Mutations in a minibinder designed against ribonuclease H

The target was ribonuclease H from Clostridia, represented by this sequence: MKIVNIYTDGGCSNNQSDINTGGWGSVLEYNGKTKEIYGGEKNTTNNRMEIFAVLMALKELKTTDLIINIYSDSSYVINCLKEKWYIKWQKNGWINSQKKKVENKDLWEPLISEIQNFNNINFYRAKGHLNLSKNSELEKWHAKLKKINGNDFNYDLFIKVTKMNNLADELANKGIDENR

The starting minibinder had this sequence: QFDDDDEDDLDDLEYYYQVFKFGGGDMERLLRASRRTLRLARRLPISRRDFRRLRRAFRRFERSRSERDFDRFFRVFERVFRRVKRRFRRRSR

Modelled complex:
């Protein structure tokens, strides 16, 4: 069975005086090889860019007989996909727990459609912007993420995921810079 | 004072915040989630005033099971959660 690991990040500019610019980045890893994709968009949100990074990564896949592992530092994206909140949204006309219209439906719908093409897709949390030189922080975050991701999320895997998510962050920043 | 257990409790509160804000739950699920947040809040360094406000809003929601009282509970919860998160950030610098 072919395994594809996908690492995503999205974000927006911190500039207080400018119209907001968002960026997204995704790294697809298969068999020791990587593919990097990224982009940007004016007047958007962090959550939109986080969704979009996952969507664009899945659209890069040419076959569906895969084991897909998606790592994102977005609890918004990961919780929705793991808990499958979208199933209830689809049944209730896209209304959230506050009885308000679900935001980002225009991105959720195509993402859900892509996910349905794959029989084995898994969603895991990562921690963005983690400094690999600070061992006490790394140990703390490994312990936290192991509770979320499961017992198989050993320290070596945590370090690899962290490095790859930092790369996805760099790609998102590149997307921002190119679309300023 | 915040410790490692408090950080885990804050992460759990963040999860319930997302359930309240984004999830597609029914009133019974929201009530159970709300009760759990009250237990978490008791363990956190939250002011007595904030805890009382949260508990009062929860008791109203628990009795009525209405959307209106859930919305009131969520507004109180959101305010308390943001305040404790802000304090935690200052402590961890």
């Amino acid at each position: 069975m072919k395994i594809v690991n996908i690492y995503t990040d999205g974000g927006c500019s911190n500039n207080q005086s400018d119209i907001n610019t968002g960026g997204w980045g995704s790294v697809l890893e298969y068999n020791g090889k990587t593919k990097e994709i990224y982009g940007g968009e004016k007047n958007t949100t962090n959550n939109r860019m986080e969704i979009f990074a996952v969507l664009m990564a899945l659209k890069e896949l040419k076959t569906t007989d895969l084991i897909i592992n998606i790592y994102s530092d977005s609890s918004y994206v990961i919780n929705c996909l793991k808990e499958k909140w979208y199933i209830k949204w689809q049944k209730n006309g896209w209304i959230n727990s506050q009885k308000k219209k679900v935001e980002n439906k225009d991105l959720w719908e195509p993402l859900i459609s892509e996910i349905q093409n794959f029989n084995n897709i898994n969603f895991y949390r990562a921690k963005g912007h983690l400094n690999l030189s600070k061992n006490s922080e790394l140990e703390k975050w490994h312990a936290k993420l192991k509770k979320i991701n499961g017992n198989d999320f050993n320290y070596d895997l945590f370090i690899k995921v962290t490095k790859m998510n930092n790369l996805a962050d760099e790609l998102a920043n590149k997307g921002i810079d190119e679309n300023r | 004072q915040f410790d490692d257990d408090d950080e885990d409790d804050l992460d759990d509160l963040e999860y319930y915040y997302q359930v309240f804000k984004f999830g597609g739950g029914d009133m019974e699920r929201l009530l159970r989630a709300s009760r759990r947040t009250l237990r978490l809040a008791r363990r956190l360094p939250i002011s007595r005033r904030d805890f009382r406000r949260l508990r009062r809003a929860f008791r109203r929601f628990e009795r009525s099971r209405s959307e209106r009282d859930f919305d009131r509970f969520f507004r109180v919860f959101e305010r308390v959660f943001r305040r404790v998160k802000r304090r935690f950030r200052r402590r961890s610098r």

All structures and binding changes described here were computed predictions rather than measurements.

The first candidate combined F74V and S92R, and the main finding was that they left the predicted interaction about the same. In the binder's fourth helix, the smaller valine still rested against target Q98, while position 92 had no lasting contact in either form. Neither mutation was kept.

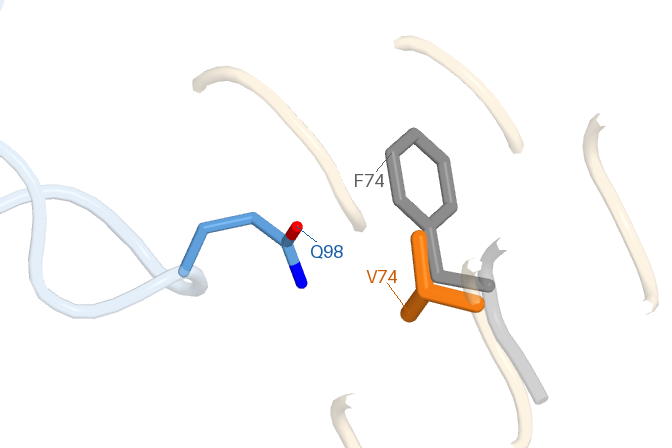
Binder mutation F74V beside target Q98, with the old side chain in gray, the new one in orange and the target in blue. Each close-up shows one of several predicted models, with close polar atoms joined by dashes; only those that persist from model to model count as bonds in the text.

Incorporating E7Q and L30E reduced the predicted affinity. Binder E7, in the first helix, had formed salt bridges with target K140 and K144, and L30, in the second, had leaned on target S97. The variant could not be placed reliably, so the loss of charge pairing remained only a possible cause.

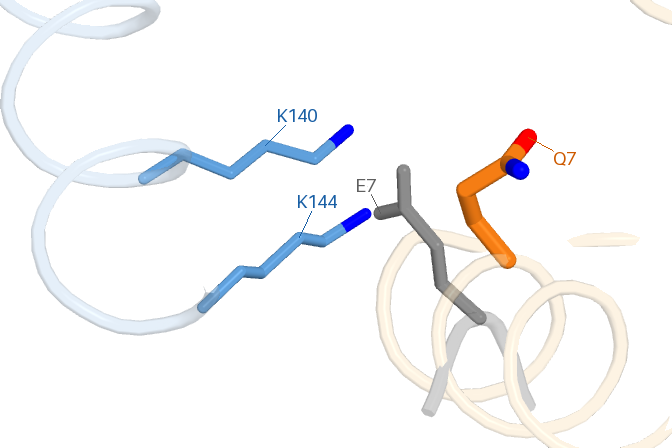
Binder mutation E7Q with target K140 and K144.

With Q18N alone, the binder was expected to hold the target less strongly. In the first helix, Q18 had hydrogen-bonded to target S75 and N79. The shorter asparagine bonded to S75 and met Y76 and W85, but no longer reached N79. Binder E7 also traded target K140 and K144 for K127, and V19 lost a backbone hydrogen bond to target S97. The new contacts apparently did not repay these losses.

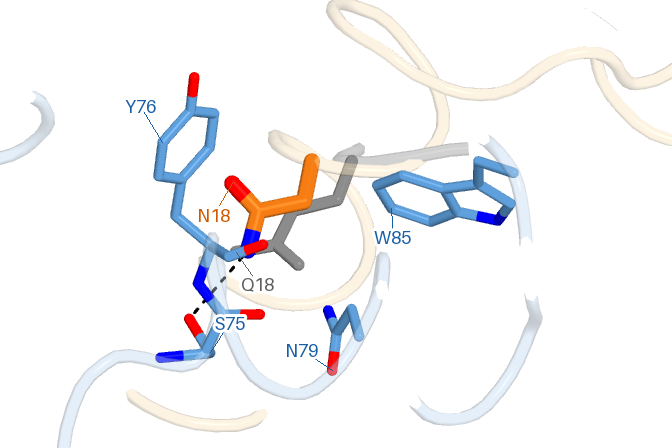
Binder mutation Q18N with target S75, Y76, N79 and W85.

For Y15F, G24R and F74Y together, the computed effect on binding was strongly unfavorable. Binder Y15 had lain against target N79 and F74 against Q98, while the loop residue G24 had grazed target K88, W89 and S97. An arginine may have been hard to accommodate in place of glycine, but no dependable arrangement of the complex emerged to show this. The starting design was retained.

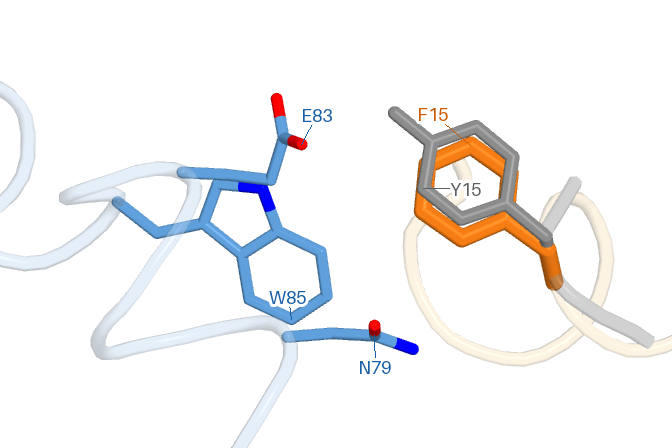
Binder mutation Y15F, laid onto the earlier design's pose, with target N79, E83 and W85.

Carrying Q18N, F20L and F22Y, the modelled complex appeared far more stable than that of the best design so far. Binder F22 had contacted target Y76, W85 and W89. Tyrosine kept those partners, reached N96 and V102, and hydrogen-bonded to E103, suggesting that a hydroxyl-tipped ring suited this aromatic site with its polar edge. Binder N18 lay against target Y76 and W85, and L20 made a backbone hydrogen bond to target S97, which F20 had only brushed. The binder also shifted, pairing its D5 with target K140 and its E7 with K127. Since Q18N alone had been unfavorable, the gain probably depended on one or both of its companions. All three first-helix mutations were carried forward.

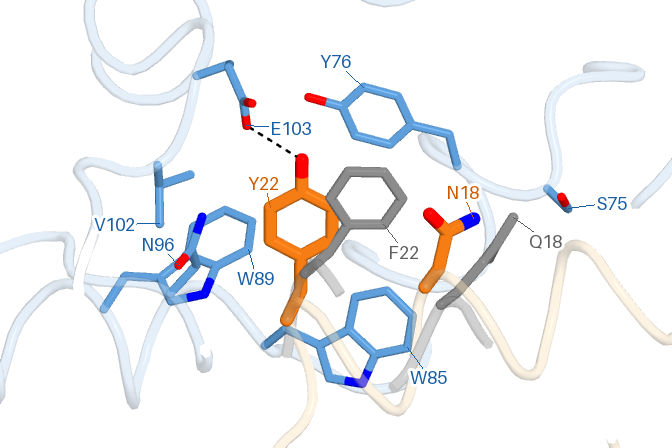
Binder mutations F22Y and Q18N with target S75, Y76, W85, W89, N96, V102 and E103.

Between the best design so far and its D8Q variant, the better predicted binder was the variant. In the first helix, D8 had touched target K140 and formed a salt bridge with K144. Glutamine gave up the charge pair but stayed against both lysines, met W141 and hydrogen-bonded to the K140 backbone. Its greater reach and ability to donate a hydrogen bond plausibly outweighed the lost charge, and D8Q was kept.

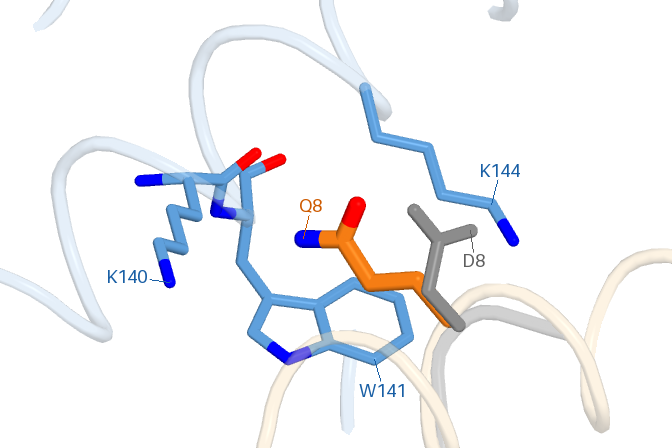
Binder mutation D8Q with target K140, W141 and K144.

The central point about Q8W, Y15L and R75E was that they greatly weakened the predicted interaction. Binder W8 still touched target W141 and K144 but lost the bond to the K140 backbone. L15 lacked the tyrosine's hydrogen bond to target E83 and only skimmed S75 and N79. Binder position 75 lost a marginal contact with target Q98. The two missing hydrogen bonds were likely contributors, although neither was tested alone.

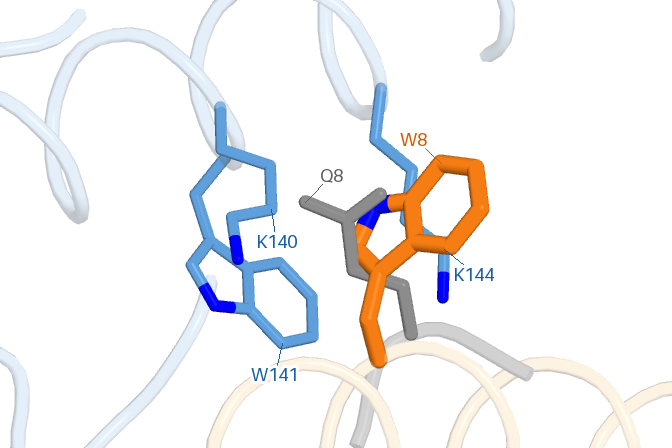
Binder mutation Q8W with target K140, W141 and K144.

Introducing D11P sharply lowered the predicted affinity. Binder D11 had formed salt bridges with both R125 and K144 of the target while resting on W141, and proline kept only the W141 contact. Further along, binder Y22 lost some of its packing against target W89 and N96. Proline removed a well-placed charge and, lacking a backbone amide hydrogen, may also have disturbed the first helix.

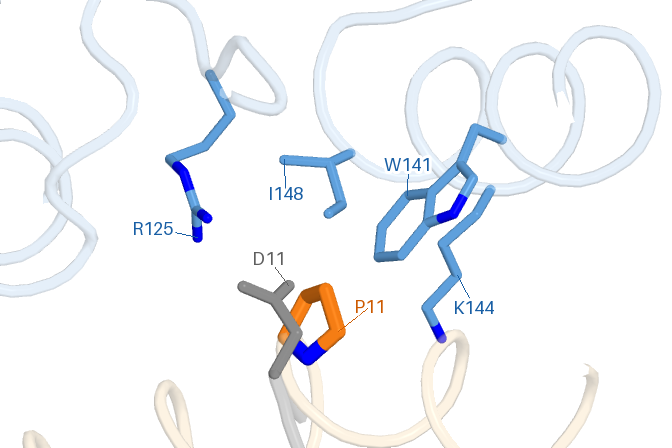
Binder mutation D11P with target R125, W141, K144 and I148.

When mutated by D5N, the binder was expected to bind about as strongly as before. The salt bridge from this early first-helix position to target K140 faded to a glancing contact, while binder N18 gained contact with target Y76. That charge pair seemed dispensable, but the mutation was not adopted.

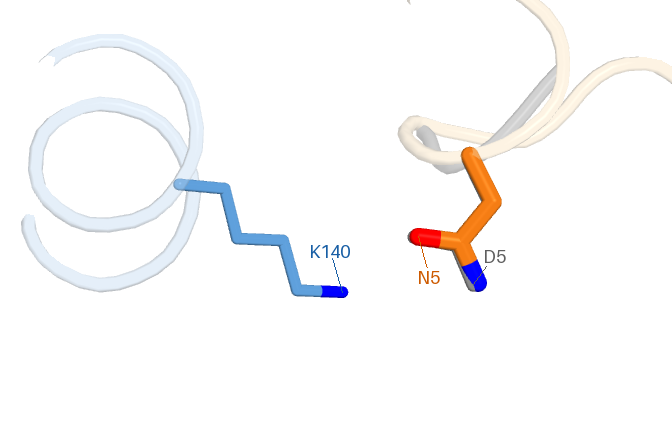
Binder mutation D5N with target K140.

The next candidate paired Y15L with F74Y, and its computed effect on binding was unfavorable. Binder L15 sat against target S75 and N79 but could not hydrogen-bond to E83. Y74 stayed against target Q98, to which binder D71 gained a hydrogen bond. The missing E83 bond was the more evident explanation, though a cost from F74Y could not be excluded.

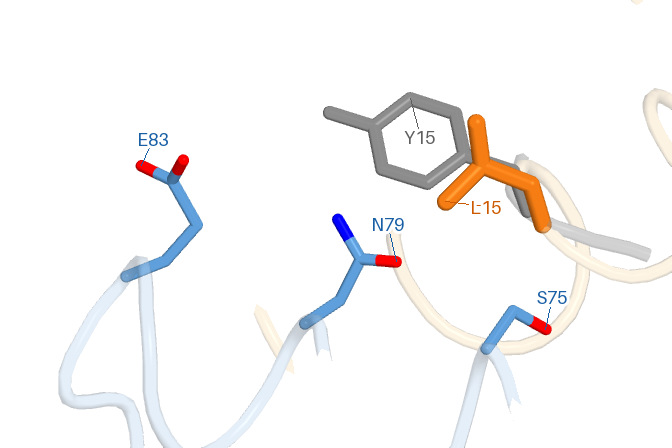
Binder mutation Y15L with target S75, N79 and E83.

With F70Y, the modelled complex looked less stable than that of the best design so far. In the fourth helix, F70 had scarcely reached target S97 and Q98, whereas tyrosine hydrogen-bonded to Q98. However, binder L20 and K21 lost backbone hydrogen bonds to target S97, and Y22 lost contact with target V102. Although L20 and G24 formed new bonds to the same target loop, the rearranged fit was apparently poorer.

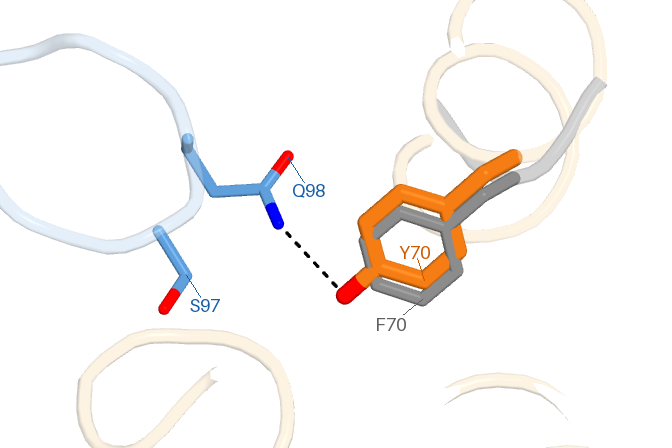
Binder mutation F70Y with target S97 and Q98.

Of the best design so far and a candidate bearing D4V and V19R, the stronger predicted binder was the candidate. Near the start of the first helix, D4 had sat close to the similarly charged target E137. Valine nestled against E137 and K140, presumably relieving that repulsion. Binder R19 lay against target W85, as V19 had, and Y15 gained packing against target E83. The two mutations were not tested separately, and both were carried forward.

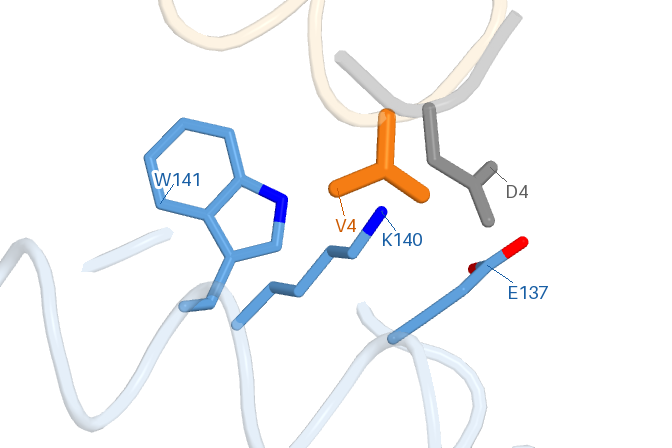
Binder mutation D4V with target E137, K140 and W141.

The finding for D71N was that it left the predicted interaction essentially unchanged. In the fourth helix, D71 had made only slight contact with target S97 and Q98, and asparagine added a hydrogen bond to Q98. Such a bond may have gained little over bonding to water, and the mutation was not kept.

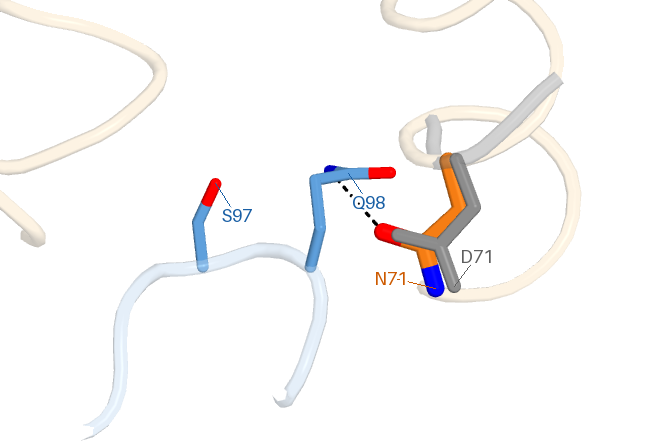
Binder mutation D71N with target S97 and Q98.

Incorporating E7L, Y22N and G24P reduced the expected affinity. Binder L7 lost the salt bridge to target K127 and most of the contact with W141. N22 still met target W85 and W89, but no longer reached Y76, N96, V102 or E103. In the binder's loop, P24 settled against target W85 and K88, which seemingly fell short of compensating.

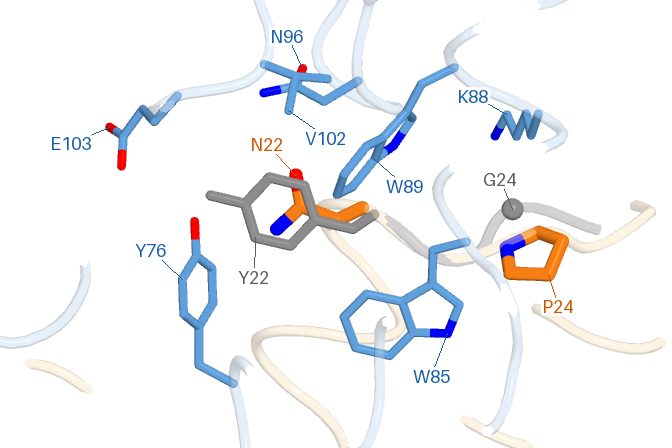
Binder mutations Y22N and G24P with target Y76, W85, K88, W89, N96, V102 and E103.

Given R19F, Y22V and D71Q, the binder was predicted to bind less strongly. Binder F19 preserved the contact with target W85, and Q71 added hydrogen bonds to target Q98 and the S97 backbone. V22, however, touched only target W85 and W89 and made neither of the tyrosine's hydrogen bonds. Shrinking position 22 was again a likely cause, though not an isolated one.

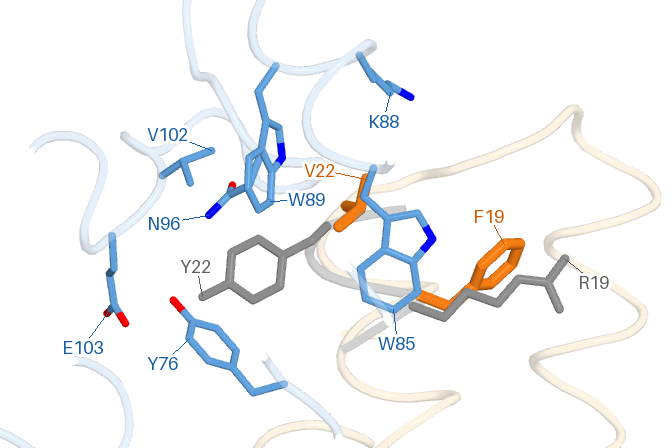
Binder mutations Y22V and R19F with target Y76, W85, K88, W89, N96, V102 and E103.

The best design overall carried D4V, D8Q, Q18N, V19R, F20L and F22Y. It was predicted to bind far better than the starting design, through a confidently modelled interface, and had this sequence: QFDVDDEQDLDDLEYYYNRLKYGGGDMERLLRASRRTLRLARRLPISRRDFRRLRRAFRRFERSRSERDFDRFFRVFERVFRRVKRRFRRRSR

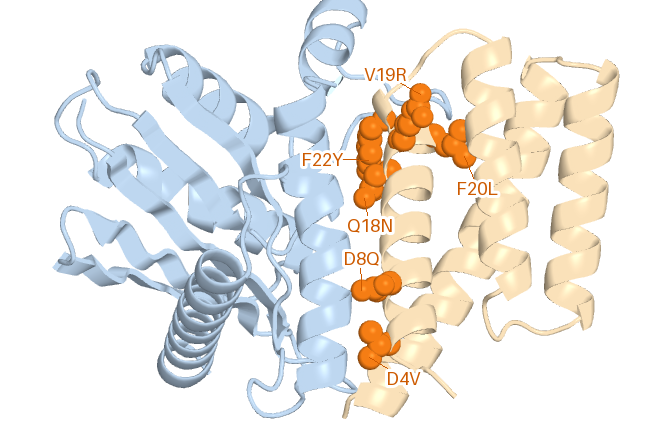
The whole final complex, with the target in pale blue, the binder in pale orange and the side chains that differ from the start as orange spheres.

The predictions favored a binder whose first helix spanned two patches of the target. At the largely basic patch around target W141, they favored aspartate at binder position 11 to pair with R125 and K144, and glutamine at 8 to reach the K140 backbone. Combined mutations also suggested glutamate at 7 for target K127 and an uncharged residue at 4 beside target E137. At the aromatic patch of target Y76, W85 and W89, the preferred designs had tyrosine at binder position 22, bonding to target E103, and another nearby at 15, bonding to target E83, though neither was varied alone. Binder N18 and R19 covered target W85, while the backbone at 20 and 21 held target S97. The predictions argued against proline at 11, small side chains at 22 and disturbing the bonds to S97. The fourth helix supplied E67 for target K99 and F74 for Q98, but no candidate that added a hydrogen bond from this helix to Q98 improved predicted binding.